Side-chain swaps in a nanobody against CsgC

The starting design is a nanobody modelled against the curli assembly protein CsgC from Hymenobacter, with its three CDR loops and part of its framework lying across the target's strands and adjoining loops.

Target sequence: MKRVPLVLAALLAQPGGAFVQVPVPPCQARLELTQHDQLLTVAGHCRSTAPAPAHYRYQLLVTRQSRAGRSQNSQGGEFMLLPNQDLVLSQVRVSALAHDEYQAKLLIFDLQGQIVARDSAGQGTAMH

Starting nanobody, numbered sequentially rather than by an antibody scheme: QVQLVESGGGLVQAGGSLRLSCAASGRTSGIYSVGWFRQAPGKERDIVAAIAIYEPITYYADSVKGRFTISRDNAKNTVYLQMNSLKPEDTAVYYCNANAVSEDTGNAYLSWGQGTQVTVSS

Computed backbone of the complex, before any changes:
Amino acid sequence: MKRVPLVLAALLAQPGGAFVQVPVPPCQARLELTQHDQLLTVAGHCRSTAPAPAHYRYQLLVTRQSRAGRSQNSQGGEFMLLPNQDLVLSQVRVSALAHDEYQAKLLIFDLQGQIVARDSAGQGTAMH
Amino acid sequence: QVQLVESGGGLVQAGGSLRLSCAASGRTSGIYSVGWFRQAPGKERDIVAAIAIYEPITYYADSVKGRFTISRDNAKNTVYLQMNSLKPEDTAVYYCNANAVSEDTGNAYLSWGQGTQVTVSS
């Protein structure tokens, strides 16, 4: 399975030698993909990296491309994380047939609607 | 879903104690943490203390450490906030917040109580 985490450097180099300071995320989003038989389970996790509890919203999106067509599953909700807590927010189950392709995205929002963490993963990479 | 009822608020002299209760009913098996929040007039709602149900995690705001204790009684589906050495700045409406996963949808959600008033007089 492929995983495309949100990777942001704390400092980004700019033309002209200046660095741009980016915010440190208050939490880390993680997709967990597990396959049993012909069923793929996509679970969204969020782990706190903040020193205090905070409330968030999340959205878990799974797109499946098959010979029959394209489908999209979406789940979401609100949650609170305590310091050092790691939660499973929800999961989506889809058929995992040969030649199907999947894209999964987990987005974590603050209460102002800004994305503060994300993770992406795909399945269906061609065999070598 | 989960319903929360706070109780135990009231008027107390500075230096006194109160014990707040947050009783959960409905589908309580999905609750994974409970927090106490407070809101004074003209202020934002702030975290006071929180406890995880399945992990040994507690949290206390700096302003209440050493004075307040959060605890749970899983048999009664109740979380308590023992408040000792109360100060006038502890005056607020105290809210209980449960963080749960729905058994029907598998999604995380929040449930809030209606709040209980705590007033600490000098």

CDR2 covers the target loops around P53 and P83, while CDR1 reaches target L87. Framework residues F37 and W112 meet target H55, and the CDR3 backbone hydrogen-bonds to target Y58, E78 and L89. Every structure and binding verdict here comes from prediction, not measurement. Each mutant is made from, and compared with, the best design so far, called the reference.

1. What does Y59N do to a CDR2 tyrosine that rests against target A52, P53 and P83? The mutant is predicted to bind worse. N59 still meets both prolines but loses A52, and binder E55 loses its hydrogen bond to target Q85. A broad ring probably covers this nonpolar patch better than a small amide.

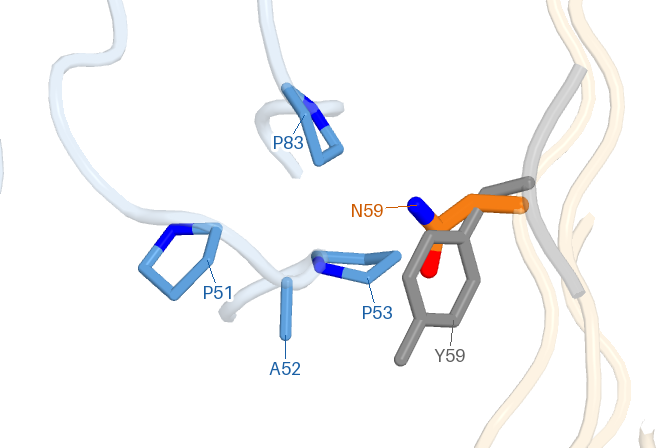
Y59N beside target P51, A52, P53 and P83, with the old side chain gray, the new one orange and target residues blue. Only one of the repeated predictions is pictured each time, with dashes for its possible hydrogen bonds; some don't hold up in repeat predictions, and the text doesn't count them.

2. In CDR1, G35 grazes target M80, and in CDR3, N97 hydrogen-bonds to target H55. What follows from G35V with N97D? Predicted binding is about the same, so the reference stays. V35 presses against M80 and binder Y32 bonds to its backbone, but D97 lets go of H55, and binder F37 and N99 also lose contacts. Gains and losses may cancel.

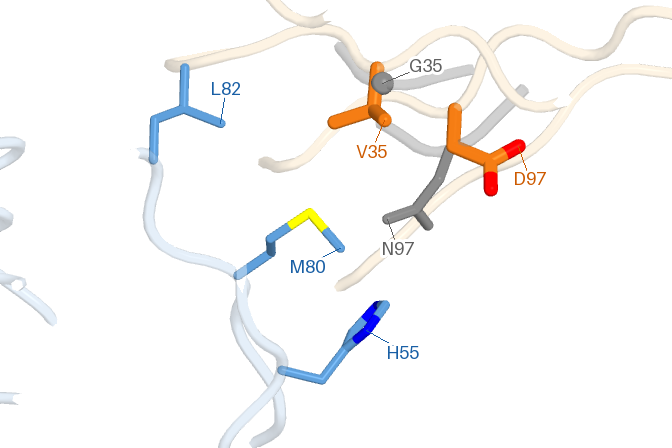
G35V and N97D near target H55, M80 and L82.

3. How does Y109I fare, given that this CDR3 residue pairs backbone to backbone with target E78? It underperforms in silico. I109 only brushes E78, and neighboring binder A108 loses its backbone bonds to target Y58 and L89. The branched side chain may shift the loop out of hydrogen-bonding position.

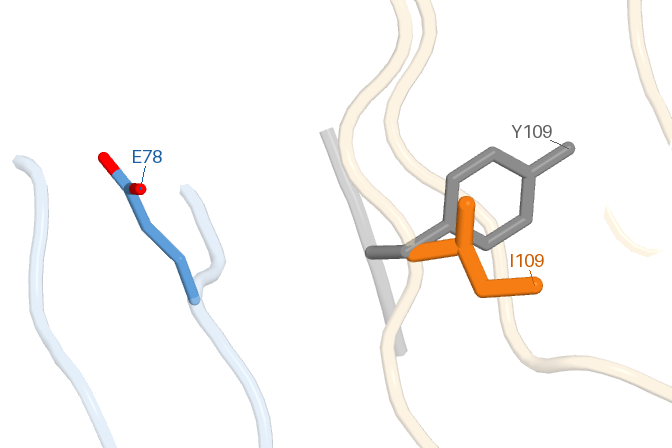
Y109I beside target E78.

4. V101 in CDR3 has no lasting contact with the target. What does V101I change? Predicted binding holds about level, and the swap is not kept. I101 skims target V88 and L89, while binder N99 loses its bond to target M80 and binder N107 leaves target Q75. The extra carbon seems too peripheral to add much.

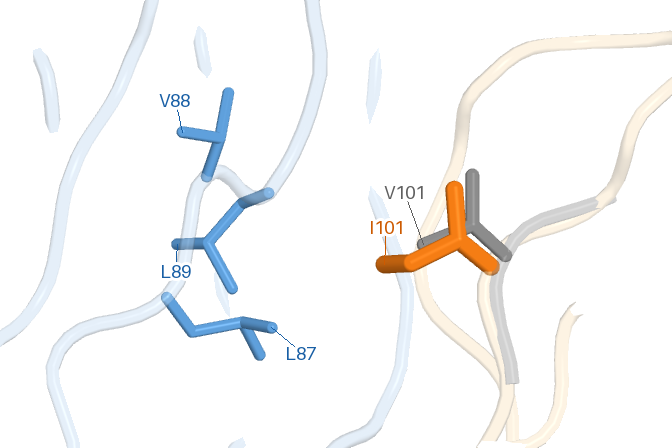
V101I near target L87, V88 and L89.

5. What happens with A50P and Y59S in CDR2, where A50 touches target L82 and Y59 covers target A52, P53 and P83? The mutant is predicted to bind far worse. It cannot be placed reliably, so there are no contacts to interpret. Proline may distort the backbone while serine removes the ring, but their effects cannot be separated.

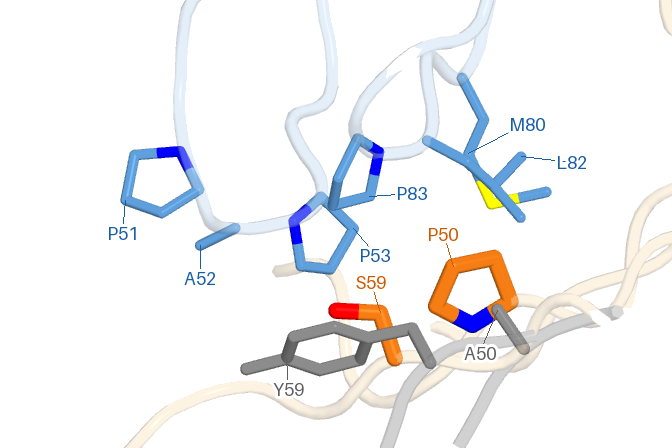
A50P and Y59S with target A52, P53, L82 and P83.

6. In CDR3, G106 lies at the edge of target L89 and S90, while N107 bonds to target Y58 and touches Q75. How do G106D and N107D fare together? They roughly tie with the reference in silico and are left behind. D106 makes only glancing contacts, D107 bonds to the backbone of target G76, and binder A108 loses its pairing with L89. The loop appears to trade comparable interactions.

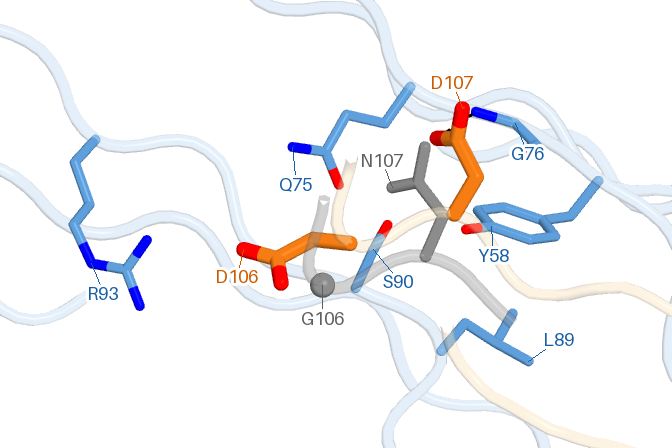
G106D and N107D among target Y58, Q75, G76, L89 and S90.

7. A108 in CDR3 leans on target L89 and bonds through its backbone to target Y58 and L89. What comes of A108G? The mutant is predicted to bind better and becomes the reference. G108 keeps the Y58 bond and now pairs with the backbone of target G76 and E78, while binder T105 gains a backbone bond to target Q75. Glycine's flexibility probably lets the loop align with this stretch.

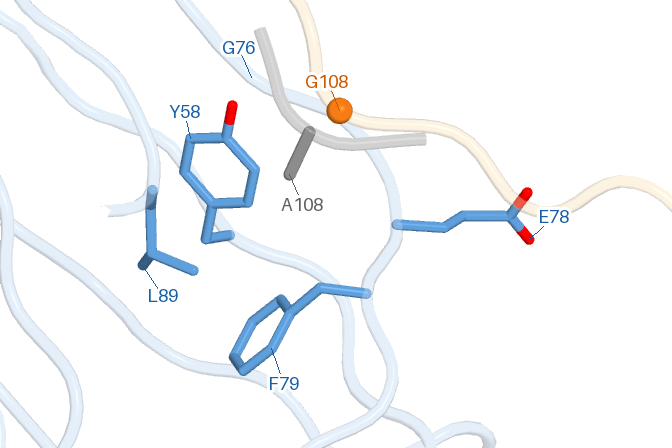
A108G among target Y58, G76, E78 and L89.

8. What does S33Y do at a CDR1 position in faint contact with target M80 and L82? It underperforms by a wide margin in silico. Y33 bonds to target Q85 and lies against L87, but binder G108 loses its pairing with target G76. The bulky ring may nudge the nanobody out of alignment, though the contacts hardly explain so large a drop.

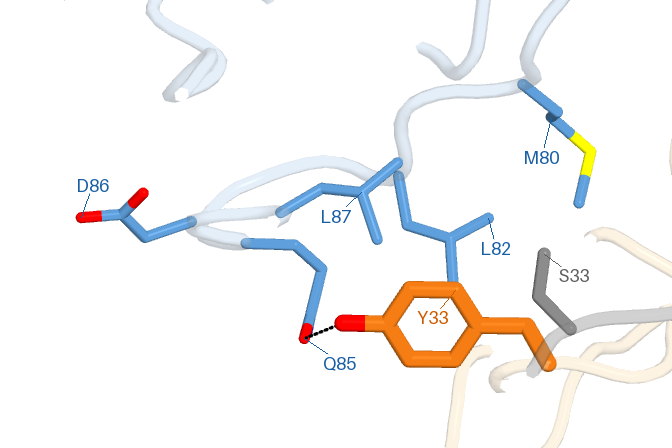
S33Y near target M80, L82, Q85 and L87.

9. Binder Y59 covers the target's proline patch, while N99 in CDR3 touches target F79 and M80 and bonds to the M80 backbone. What results from Y59R with N99L? Predicted binding is far worse, and no dependable arrangement emerges. Arginine brings charge to a nonpolar patch and leucine has no side-chain hydrogen bonding, so either could contribute.

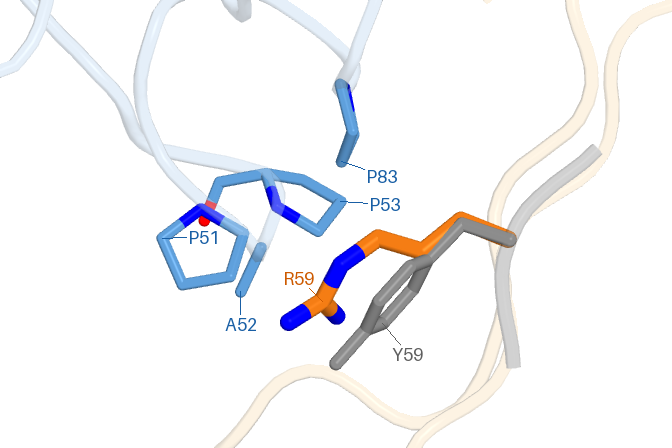
Y59R laid onto the earlier design's pose, near target P51, A52, P53 and P83.

10. With the same contacts at stake, how does Y59A with N99L compare? This mutant also falls far below the reference in silico, and its placement is uncertain. Alanine adds no charge, so the likely causes are those both mutants share: the missing ring, the missing amide, or both.

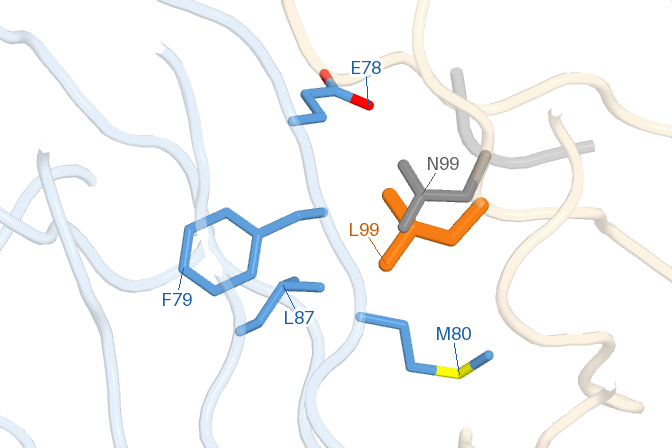
N99L near target E78, F79, M80 and L87.

11. In CDR2, A50 and I57 both contact target L82, and I57 also meets target Q85. What do A50G and I57L do? The pair is predicted to bind worse. G50 scarcely reaches L82, and L57 sits against target N84 and Q85. Binder Y59 loses target A52, and binder N97 its bond to target H55. Reduced cover over hydrophobic L82 plausibly loosens the fit.

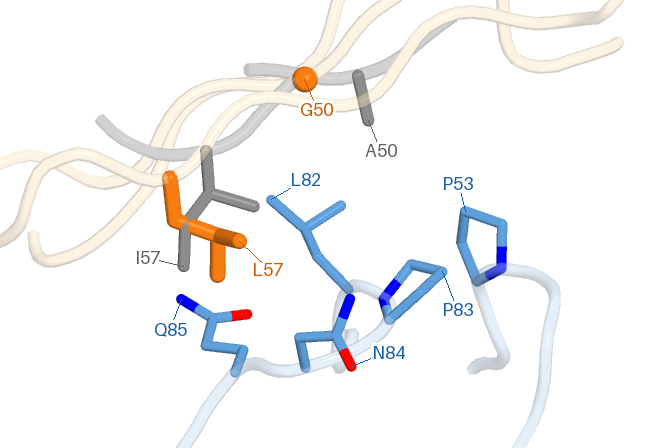
A50G and I57L around target L82, N84 and Q85.

12. How does S33G with I57Q fare, when binder S33 grazes target M80 and L82, and binder I57 rests on target L82 and Q85? It heavily underperforms in silico. No trustworthy complex is available to show why. A polar amide may suit L82 poorly, and glycine may slacken CDR1.

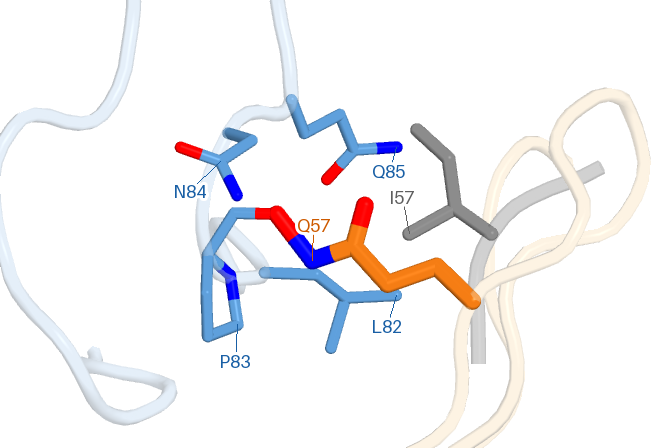
I57Q beside target L82, P83, N84 and Q85.

13. What does N97T do to the CDR3 residue that hydrogen-bonds to target H55? The mutant is predicted to bind worse. T97 makes no persistent contact, and binder N99 slips off target F79. The H55 bond probably matters; its loss in mutant 2 may have been offset by the accompanying valine.

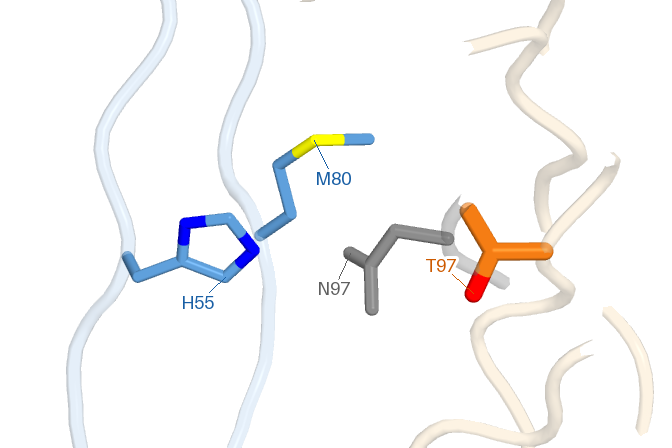
N97T near target H55 and M80.

14. In CDR3, S102 has no regular partner, whereas L110 lies against target H55, E78 and F79. What follows from S102D with L110G? The mutant outperforms the reference in silico and replaces it. D102 stays free, and G110 only skims E78. Binder N99 moves its hydrogen bond from target M80 to H55, binder Y32 takes up the M80 backbone, and binder G108 releases target Y58. Removing leucine may allow this resettling, though the new charge could also contribute.

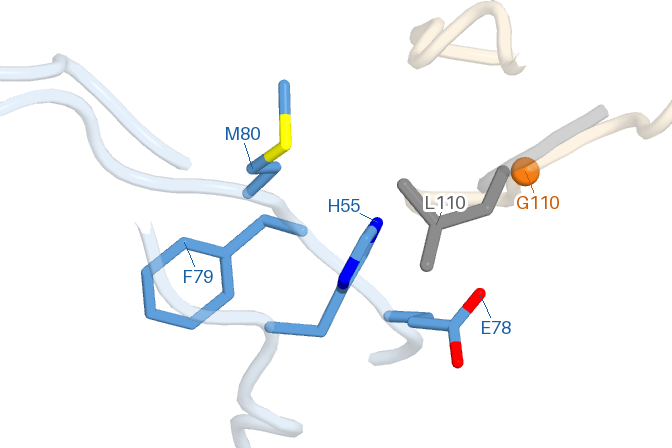
L110G beside target H55, E78, F79 and M80.

15. Binder Y32 now bonds to target M80 and touches L87, while binder G108 pairs with target G76 and E78. What do Y32K and G108Q bring? Together they are predicted to bind far worse. K32 holds nothing steadily, Q108 turns to target V88 and L89, and binder T105 and N107 lose their bonds to target Q75 and G76. CDR3 seems to revert toward its arrangement with alanine, and the lost ring may add to the cost.

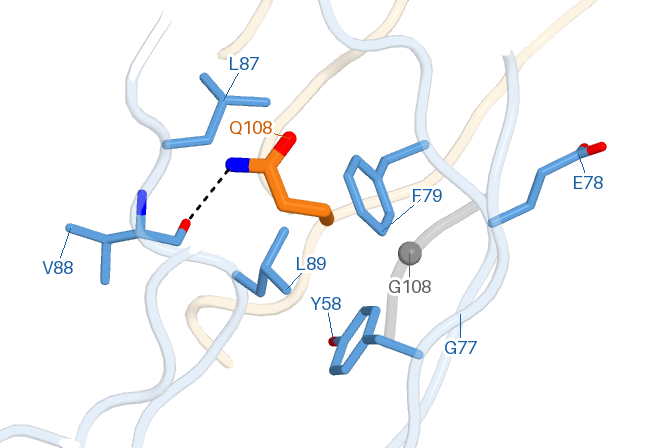
G108Q among target Y58, E78, V88 and L89.

16. What happens with G35S in CDR1 and I51F in CDR2, whose old residues just reach target M80 and L82, respectively? The mutant is predicted to bind better, and both swaps are kept. Their own contacts stay faint, but binder N99 gains a hydrogen bond to target E78. They may reshape the loops' support, although the contacts do not reveal how or which swap is responsible.

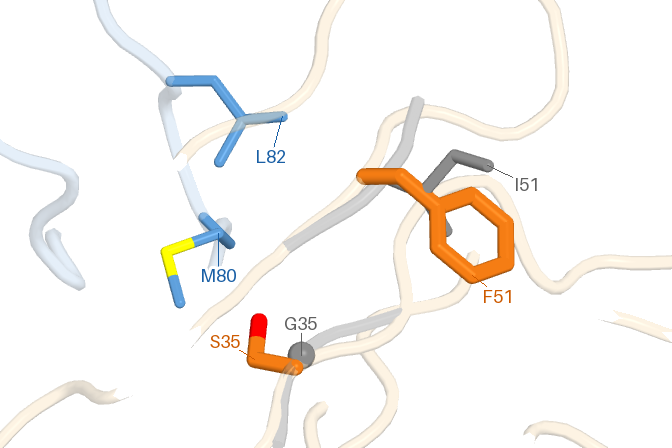
G35S and I51F near target M80 and L82.

The best design is mutant 16, carrying G35S, I51F, S102D, A108G and L110G. It is predicted to bind far better than the start, with a confidently modelled interface.

Final sequence: QVQLVESGGGLVQAGGSLRLSCAASGRTSGIYSVSWFRQAPGKERDIVAAFAIYEPITYYADSVKGRFTISRDNAKNTVYLQMNSLKPEDTAVYYCNANAVDEDTGNGYGSWGQGTQVTVSS

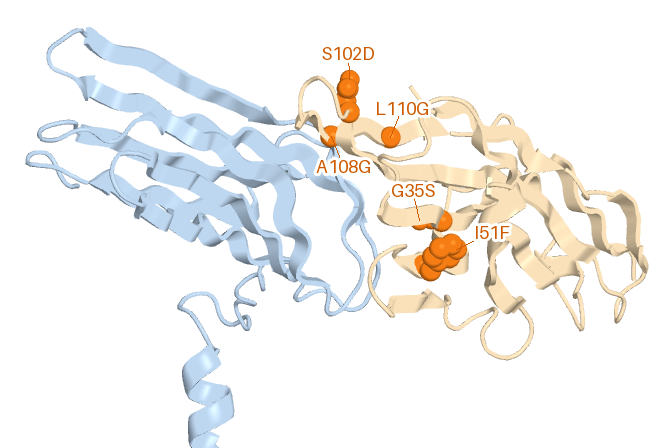
The final complex, with the target pale blue, the binder pale orange and side chains that differ from the start as orange spheres.

The predictions favor a binder that covers the target's nonpolar loops: an aromatic Y59 over target A52, P53 and P83, and A50 and I57 near target L82. In the center, they favor asparagines at binder 97 and 99 for hydrogen bonds to target H55 and E78. Around these sit the binder's rings, with F37 and W112 against target H55, and Y32 against target F79, M80 and L87.

In CDR3, they favor glycine at 108 and tyrosine at 109, whose backbones pair with the target's G76 to E78 stretch. D102 with G110, and S35 with F51, are supported only as pairs. The predictions argue against tyrosine at binder 33, threonine at 97, isoleucine at 109 and removing the ring at 59. On the less direct evidence of paired swaps, they also discourage lysine at 32, glycine or proline at 50, leucine or glutamine at 57, leucine at 99 and a long side chain at 108.